Reading the interface between a nanobody and a response regulator transcription factor

The target is a response regulator transcription factor from Clostridium porci, possibly one domain of it: MRVKNEIVISIPGLDMYPERRKIFCNGQKIFLTVKEYELLYLLSANPGKVMTYEQMYENVWKDYAQNIRNSTISYHVNNLKKKISFVLPAALFEIRCVREVGYCLEVNSK
The starting binder is a nanobody of 114 residues, numbered here straight along the chain: QVQLVESGGGLVQAEGSLRLSCLVSGDTSGALSMGWYRQAPGKQREFVARIDSNGLPDYADSVRGRFTISKDNSKKTLYLQMGSLQPEDTAVYYCRLLATRAYWGQGTQVTVSS

This is the structural model for those sequences.
Amino acid sequence: MRVKNEIVISIPGLDMYPERRKIFCNGQKIFLTVKEYELLYLLSANPGKVMTYEQMYENVWKDYAQNIRNSTISYHVNNLKKKISFVLPAALFEIRCVREVGYCLEVNSK
Amino acid sequence: QVQLVESGGGLVQAEGSLRLSCLVSGDTSGALSMGWYRQAPGKQREFVARIDSNGLPDYADSVRGRFTISKDNSKKTLYLQMGSLQPEDTAVYYCRLLATRAYWGQGTQVTVSS
């Protein structure tokens, strides 16, 4: 059996396997919608960087013309945060809204 | 600042193959992704393929399984290998780099004849 080299995004408590669209929180597989998964991947692949609404539109909705409203992004981010909080109530990272700019995933150690 | 130059377009018969290239020059600091868009006459420019900074590709459903995006960092070149080409793939193909701002190439014509 051939061992496959695979892209893995890891932050404390969270492992993502984007080629398979799988995510594990503390080894427990969780399920996200397509949009929730893609938003989390973008944020977790760029920790500490503010992802603007425009970058999120293009990367997740493939919408460079910005036909997607910011409230649509906020809806999916909030649902994704609820799902993660259920499994990881003491997570060492947070997804922070940067008012009128976008979102940032920050890894904390406090 | 950033310049993108596409090449490899041309005329090909249906079921044929082409490889597009996009040579990248200039300051690519902070690039999130590189990709290909296309625009057929009378239609809006549409997403074709993207590869991000981790090497993860994504494709439009209409080309998934037929097209392959790749990049060679040492040559600063983005590729689009297009197989099983159909007349519906006829368009101008544009290279795009997404960073803090976005950049477009000038485009290369692909024409697929039946």
């Amino acid at each position: 059996m051939r061992v496959k080299n695979e892209i893995v995004i890891s932050i404390p408590g969270l492992d993502m396997y984007p080629e398979r669209r799988k995510i594990f929180c503390n080894g427990q597989k969780i399920f996200l919608t397509v949009k929730e998964y893609e938003l989390l991947y973008l944020l977790s692949a760029n920790p500490g960087k503010v992802m603007t609404y425009e970058q999120m539109y293009e990367n997740v909705w493939k919408d460079y013309a910005q036909n997607i409203r910011n409230s649509t992004i906020s809806y999916h981010v909030n649902n994704l945060k609820k799902k993660i909080s259920f499994v990881l109530p003491a997570a060492l990272f947070e997804i922070r809204c940067v008012r009128e700019v976008g979102y940032c995933l920050e890894v904390n150690s406090k | 600042q950033v310049q993108l130059v596409e090449s490899g377009g041309g005329l090909v018969q249906a079921e044929g193959s082409l490889r597009l290239s996009c040579l990248v020059s200039g300051d690519t600091s902070g690039a999130l992704s590189m990709g290909w868009y296309r625009q057929a006459p009378g239609k809006q420019r549409e997403f074709v393929a993207r590869i991000d900074s981790n090497g993860l590709p994504d494709y439009a459903d209409s080309v998934r399984g037929r097209f392959t995006i790749s990049k060679d960092n040492s040559k600063k070149t983005l590729y689009l290998q297009m197989g099983s080409l159909q007349p519906e793939d006829t368009a101008v193909y544009y290279c795009r780099l997404l960073a803090t701002r976005a950049y477009w190439g000038q485009g290369t014509q692909v024409t697929v004849s039946s």

Proteins of the target's family typically switch bacterial genes on or off in response to signals. The site combines helix residues (E38, Y41, A45, Q55, E58, N59), I9 on a strand, and loop residues (I7, P18, E19, N46, M51, K62, D63, Y64). It therefore offers greasy patches, tyrosine rings, acids at E38 and E58, and a base at K62.

In the starting model, the nanobody's L32 in CDR1 rests on target M51 and Q55. In CDR2, R50 hydrogen-bonds to the target backbone at E58 and N59, D52 and N54 hydrogen-bond to Y41, L56 covers I7, P18, E19 and Y41, and D58 forms a salt bridge with K62. In CDR3, R96 pairs with E58, L98 packs on E58, and A99 uses its backbone to hydrogen-bond to Q55. Framework residues Y37, F47 and W104 cover the K62 and Y64 edge.

All structures and effects here are computed by a structure prediction model; no experiment has tested them. Each variant is compared with the baseline, the best design so far.

Q: The first variant is L32F. In the baseline, the nanobody's L32 sits in CDR1 against target M51 and Q55. What does a flat aromatic ring do here?

A: L32F is predicted to destabilize the complex, so the baseline stays. The model gives F32 no clear placement. Perhaps the larger, stiffer ring fits this spot less well than leucine.

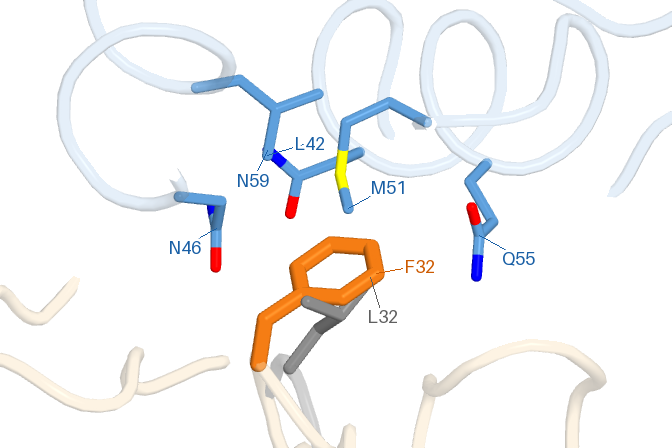
L32F in close-up, with the old side chain gray, the new one orange and target residues blue, including M51 and Q55. In every panel, a dashed line is a polar contact in that particular model; the description keeps to bonds found in a majority of the models.

Q: Next comes D52I + R96H + T100Q. D52 hydrogen-bonds to target Y41, R96 forms a salt bridge with E58, and T100 only grazes Q55. How does the trio fare?

A: The model predicts a large destabilization, and none of the swaps is kept. No new side chain has a trustworthy position. Isoleucine cannot replace aspartate's hydrogen bond, which may contribute, but the three effects cannot be separated.

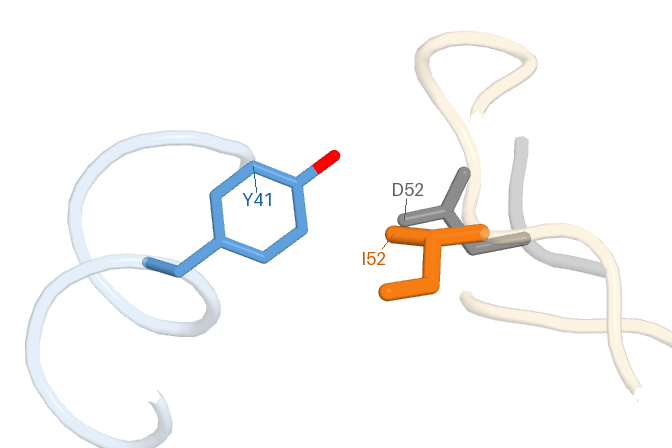
D52I in close-up, beside target Y41.

Q: Consider L32I + D52Y + R96F. The old residues touch M51 and Q55 (L32), Y41 (D52) and E58 (R96) on the target. What happens when all three change?

A: Together they are predicted to destabilize the complex strongly, and the baseline holds. None of the new contacts can be read with confidence. Phenylalanine has no charge with which to answer E58, a plausible part of the loss, though the variant does not isolate it.

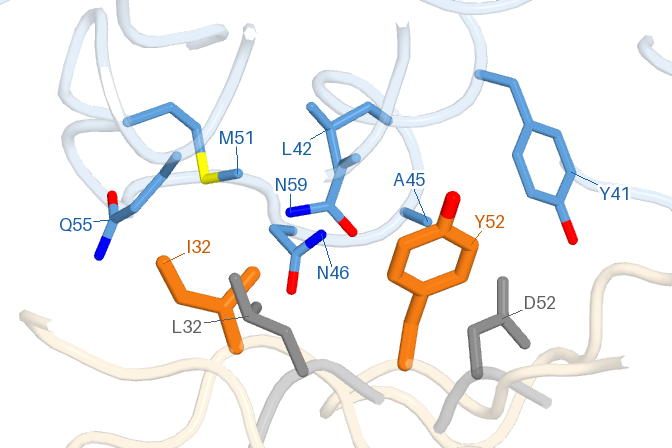
L32I and D52Y in close-up, with target residues including Y41, M51 and Q55.

Q: Now D52Y stands alone. D52, in CDR2, both hydrogen-bonds to and packs against target Y41. Can a tyrosine take over?

A: This swap by itself is predicted to destabilize the complex, and D52 remains. Where Y52 would settle is unclear. Tyrosine is polar but much bulkier than aspartate and uncharged, so a poorer fit beside Y41 is a reasonable inference.

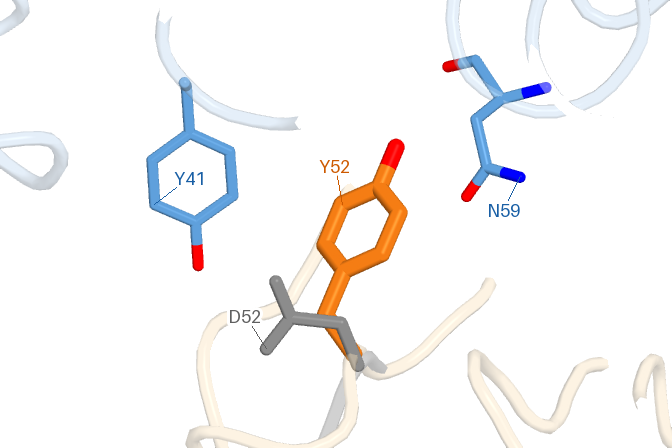
D52Y in close-up, laid onto the earlier design's pose, with target Y41 and N59.

Q: L56M exchanges one greasy side chain for another. L56, in CDR2, covers target I7, P18, E19 and Y41. Does the more flexible methionine matter?

A: Hardly: the complex is predicted to be about as stable as before, and the baseline is unchanged. M56 still covers I7, P18 and E19 but loses Y41, while the nanobody's R64 comes near the like-charged K62. Similar size and greasiness probably explain the near tie.

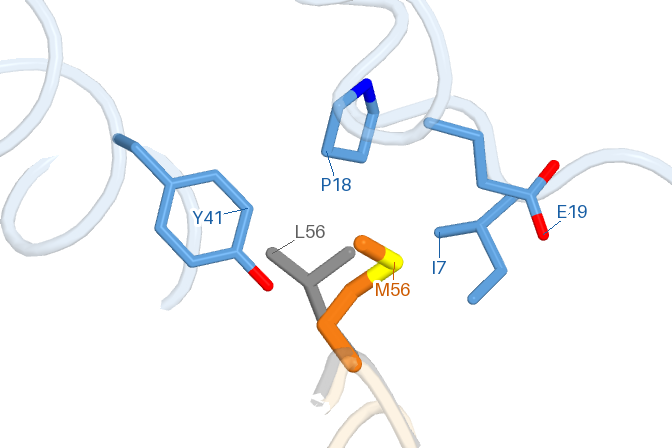
L56M in close-up, with target I7, P18, E19 and Y41.

Q: Three CDR2 positions change in R50H + G55D + D58W. R50 hydrogen-bonds to the target backbone at E58 and N59, G55 brushes I7, and D58 forms a salt bridge with K62. What is the combined effect?

A: A destabilized complex is the prediction, so all three swaps are dropped. The new side chains cannot be placed reliably. Tryptophan carries no negative charge for K62, which may be part of the cost, but the share of each swap is unknown.

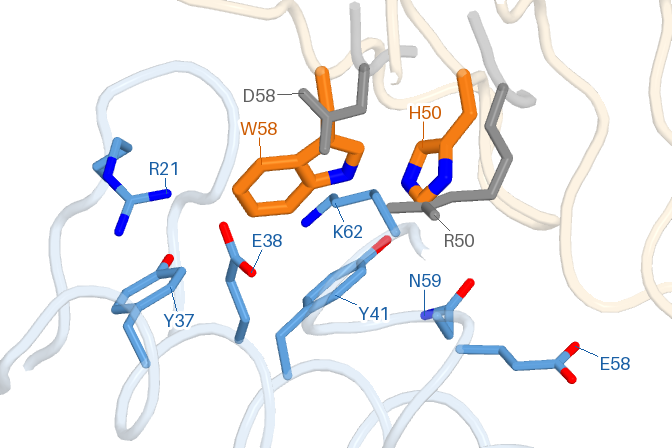
R50H and D58W in close-up, with target residues including E58, N59 and K62.

Q: The variant D52I + N54F + G55S works on the same loop. D52 and N54 both hydrogen-bond to target Y41, and G55 lightly meets I7. What follows?

A: The complex is predicted to be strongly destabilized, and the baseline survives intact. The modelled loop gives no dependable new contacts. Isoleucine and phenylalanine side chains cannot hydrogen-bond to Y41, so lost polar contact is a likely factor, though not an isolated one.

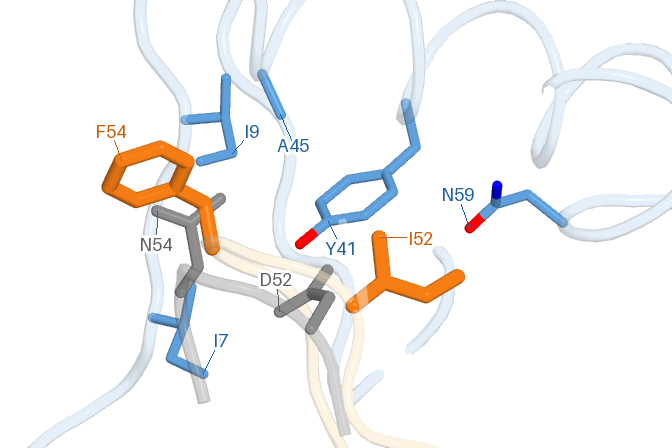
D52I and N54F in close-up, laid onto the earlier design's pose, with target residues including I7 and Y41.

Q: P57L replaces a CDR2 proline that has no steady contact with the target. Can such a position matter?

A: P57L is predicted to stabilize the complex and joins the baseline. L57 makes no steady target contact either. Elsewhere, Y37 and R50 lose their hydrogen bonds to E58, and D58 is no longer close to the like-charged E38. The contacts do not explain the gain; a change in the loop's own shape is possible, since proline is unusually rigid.

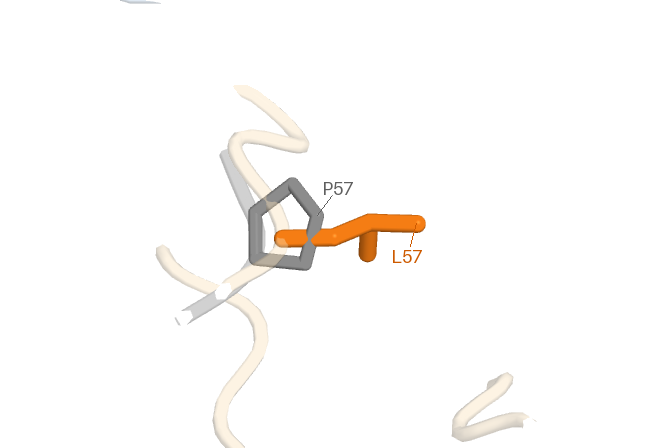
P57L in close-up, with no target residue near enough to be drawn.

Q: With L57 in place, R96T removes the CDR3 arginine that packs on target E58 and forms a salt bridge with it. What does a small, neutral side chain do?

A: Surprisingly for a lost salt bridge, the swap is predicted to stabilize the complex, and T96 enters the baseline. T96 has no steady target contact, while the nanobody's Y37 now packs on K62. That new packing may help, but the contacts alone do not account for the gain.

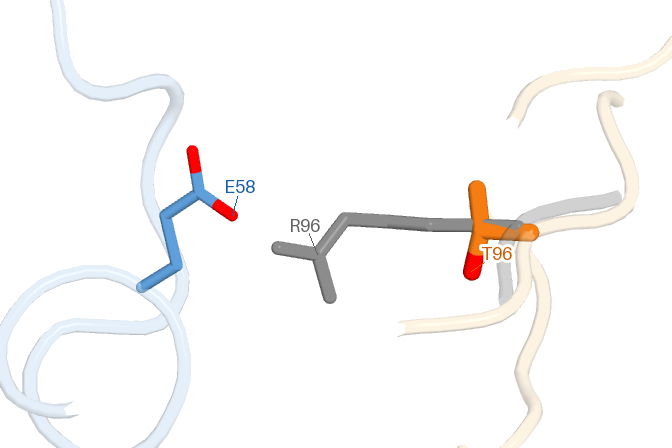
R96T in close-up, beside target E58.

Q: L32Y returns to CDR1, where L32 still rests on target M51 and Q55. Does an aromatic ring with a hydroxyl suit the pocket?

A: It is predicted to destabilize the complex strongly, leaving the baseline as it was. Y32 has no well-defined contacts. A large ring bearing a polar group is probably a poor match for a place that leucine fills.

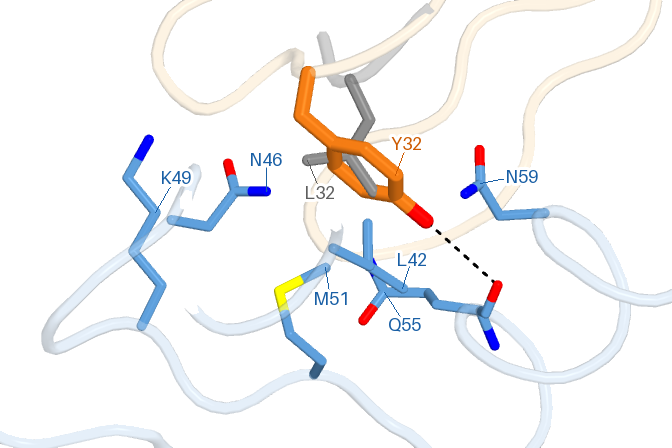
L32Y in close-up, with target residues including M51 and Q55.

Q: G30E puts an acid in CDR1 where glycine only skims target K49. Will the opposite charges help?

A: The swap is predicted to be neutral, and G30 stays. E30 also does no more than skim K49. Opposite charges can attract, but with so slight a contact there is little sign of a useful pairing.

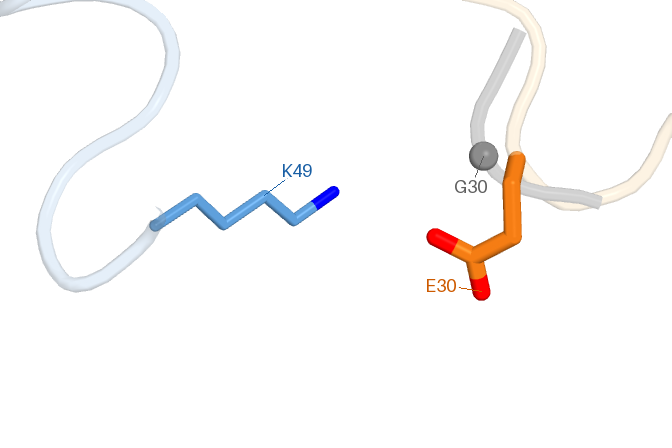
G30E in close-up, beside target K49.

Q: L32M tries a long, flexible, greasy side chain in place of the leucine on target M51 and Q55. Is greasiness enough?

A: Apparently not, since the variant is predicted to destabilize the complex; the baseline keeps L32. M32 packs on L42 and M51 but gives up Q55. The site seems to respond to the side chain's shape as well as its greasiness.

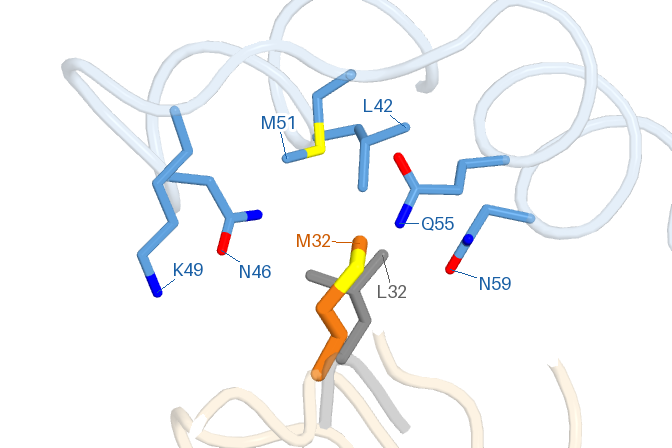
L32M in close-up, with target residues including L42, M51 and Q55.

Q: Next is S33F + M34V + T96R. S33 just reaches target N59, while M34 and T96 have no steady target contact. What do a new ring, a smaller core-like residue and a restored arginine do together?

A: As a set, they are predicted to stabilize the complex, and all three are carried forward. F33 packs on E58 and N59, R96 regains the salt bridge with E58, and L98 gains Q55 but loses N59. Y37 leaves K62. The added packing and charge pairing may both help, but no swap can claim the credit.

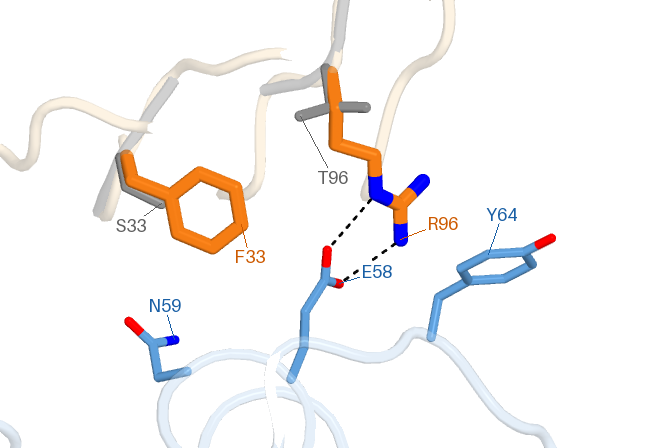
S33F and T96R in close-up, with target E58, N59 and Y64.

Q: R50N + G55T + D58S trims CDR2. R50 hydrogen-bonds to the target backbone at N59, G55 touches I7 faintly, and D58 forms a salt bridge with K62. Can smaller neutral groups serve?

A: The prediction is a heavy destabilization, so the baseline keeps all three residues. The replacements have no reliable placement. Serine lacks the charge for a salt bridge with K62, a likely contributor, although the swaps are not tested apart.

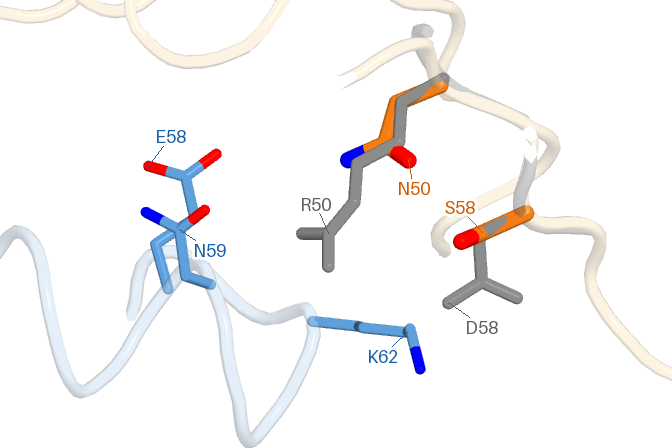
R50N and D58S in close-up, laid onto the earlier design's pose, with target E58, N59 and K62.

Q: L56F brings an aromatic ring to the CDR2 position that covers target I7, P18, E19 and Y41. Does more surface mean more grip?

A: No; the complex is predicted to be strongly destabilized, and L56 stays. F56 keeps P18 and E19 but loses I7 and Y41. The broad, stiff ring probably cannot fill the same space as leucine.

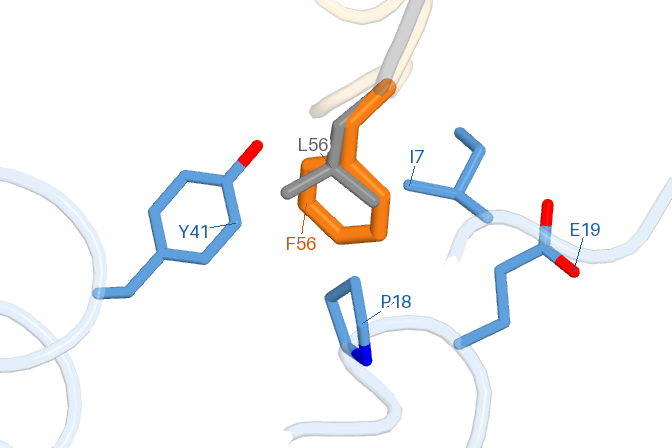
L56F in close-up, with target I7, P18, E19 and Y41.

Q: At the same position, L56P offers a compact ring in place of the leucine touching I7, P18, E19 and Y41. How does it compare?

A: L56P is also predicted to destabilize the complex strongly, and the baseline does not move. The contacts of P56 are uncertain. Proline is shorter than leucine and restricts the backbone, so either property could be to blame.

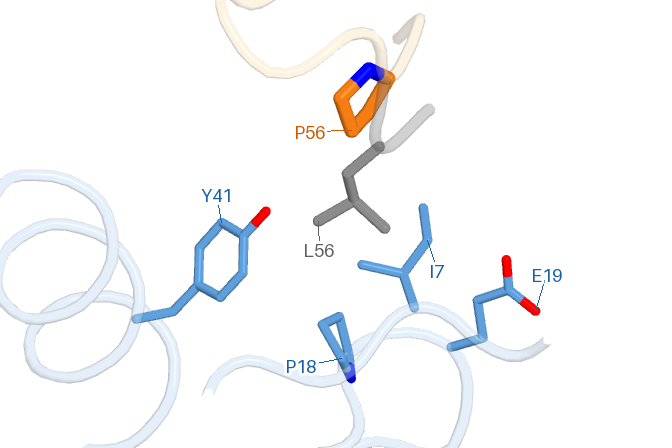
L56P in close-up, with target I7, P18, E19 and Y41.

Q: R96W swaps the CDR3 arginine, again in a salt bridge with target E58, for the largest aromatic side chain. What is the result?

A: A large destabilization is predicted, and R96 remains. W96 has no settled contacts. Losing the charge cannot be the whole story, because threonine was favored here in an earlier baseline; tryptophan's bulk is a likely added problem.

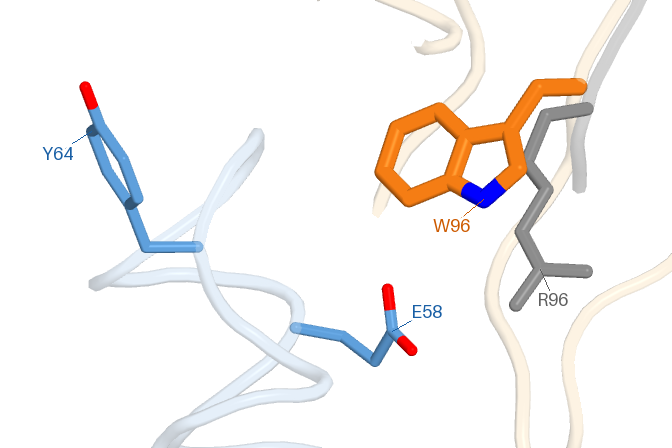
R96W in close-up, with target E58 and Y64.

Q: L56A cuts the side chain over target I7, P18, E19 and Y41 down to a single methyl group. Can the position spare the bulk?

A: It seems not: the variant is predicted to destabilize the complex strongly, and L56 is retained. A56 has no clear contacts. Alanine is still nonpolar but too small to cover much of this patch, which probably explains the loss.

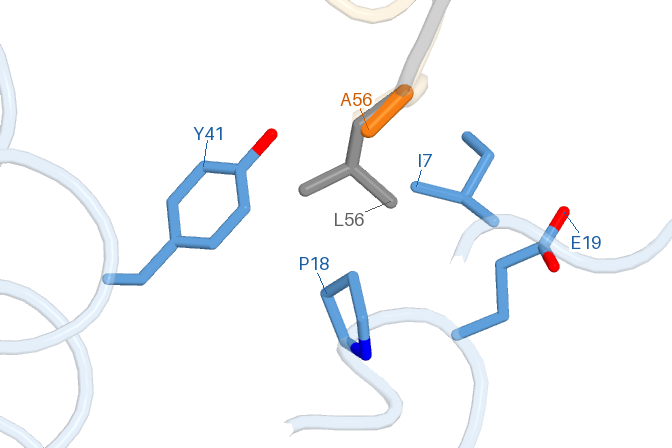
L56A in close-up, laid onto the earlier design's pose, with target I7, P18, E19 and Y41.

The overall best is the baseline carrying S33F, M34V and P57L, with R96 as at the start. It is predicted to form a far more stable complex than the starting design: QVQLVESGGGLVQAEGSLRLSCLVSGDTSGALFVGWYRQAPGKQREFVARIDSNGLLDYADSVRGRFTISKDNSKKTLYLQMGSLQPEDTAVYYCRLLATRAYWGQGTQVTVSS

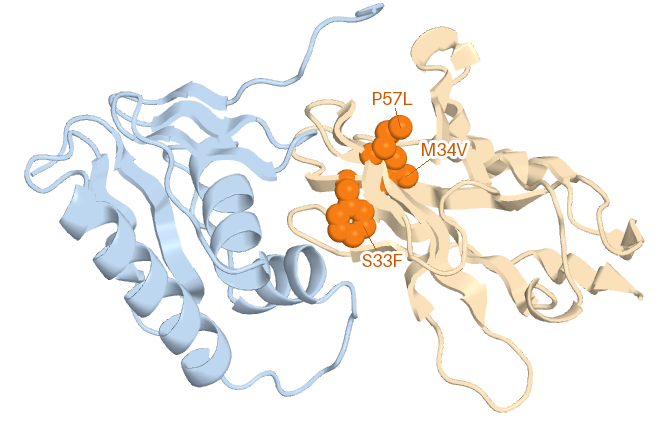
The whole final complex, with the target pale blue, the nanobody pale orange and the side chains that differ from the start as orange spheres.

What does this target want from a binder? The predictions favor a medium-sized greasy side chain at position 56, over I7, P18, E19 and Y41: leucine and methionine are about equal, while alanine, proline and phenylalanine all do badly. Position 32, facing M51 and Q55, is stricter. Leucine beats phenylalanine, tyrosine and methionine there, and isoleucine appears only in a failing combination.

Beside Y41, the predictions favor a small acid at position 52. Tyrosine alone is worse, and isoleucine is seen only in poor combinations. Keeping N54, R50 and D58 is also the safer choice, with D58 answering K62, but their swaps were always tested in company.

Position 96 depends on its surroundings. Arginine can pair with E58, yet threonine was favored before F33 arrived. Tryptophan is strongly disfavored, and histidine and phenylalanine appear only in losing groups. F33 adds packing on E58 and N59, though its own value is not isolated from V34 and R96. L57 helps without touching the target, a reminder that contacts are not everything.

What the predictions advise against is oversized aromatics at 32, 56 and 96, loss of the acid at 52, and reliance on a stray charge near K49.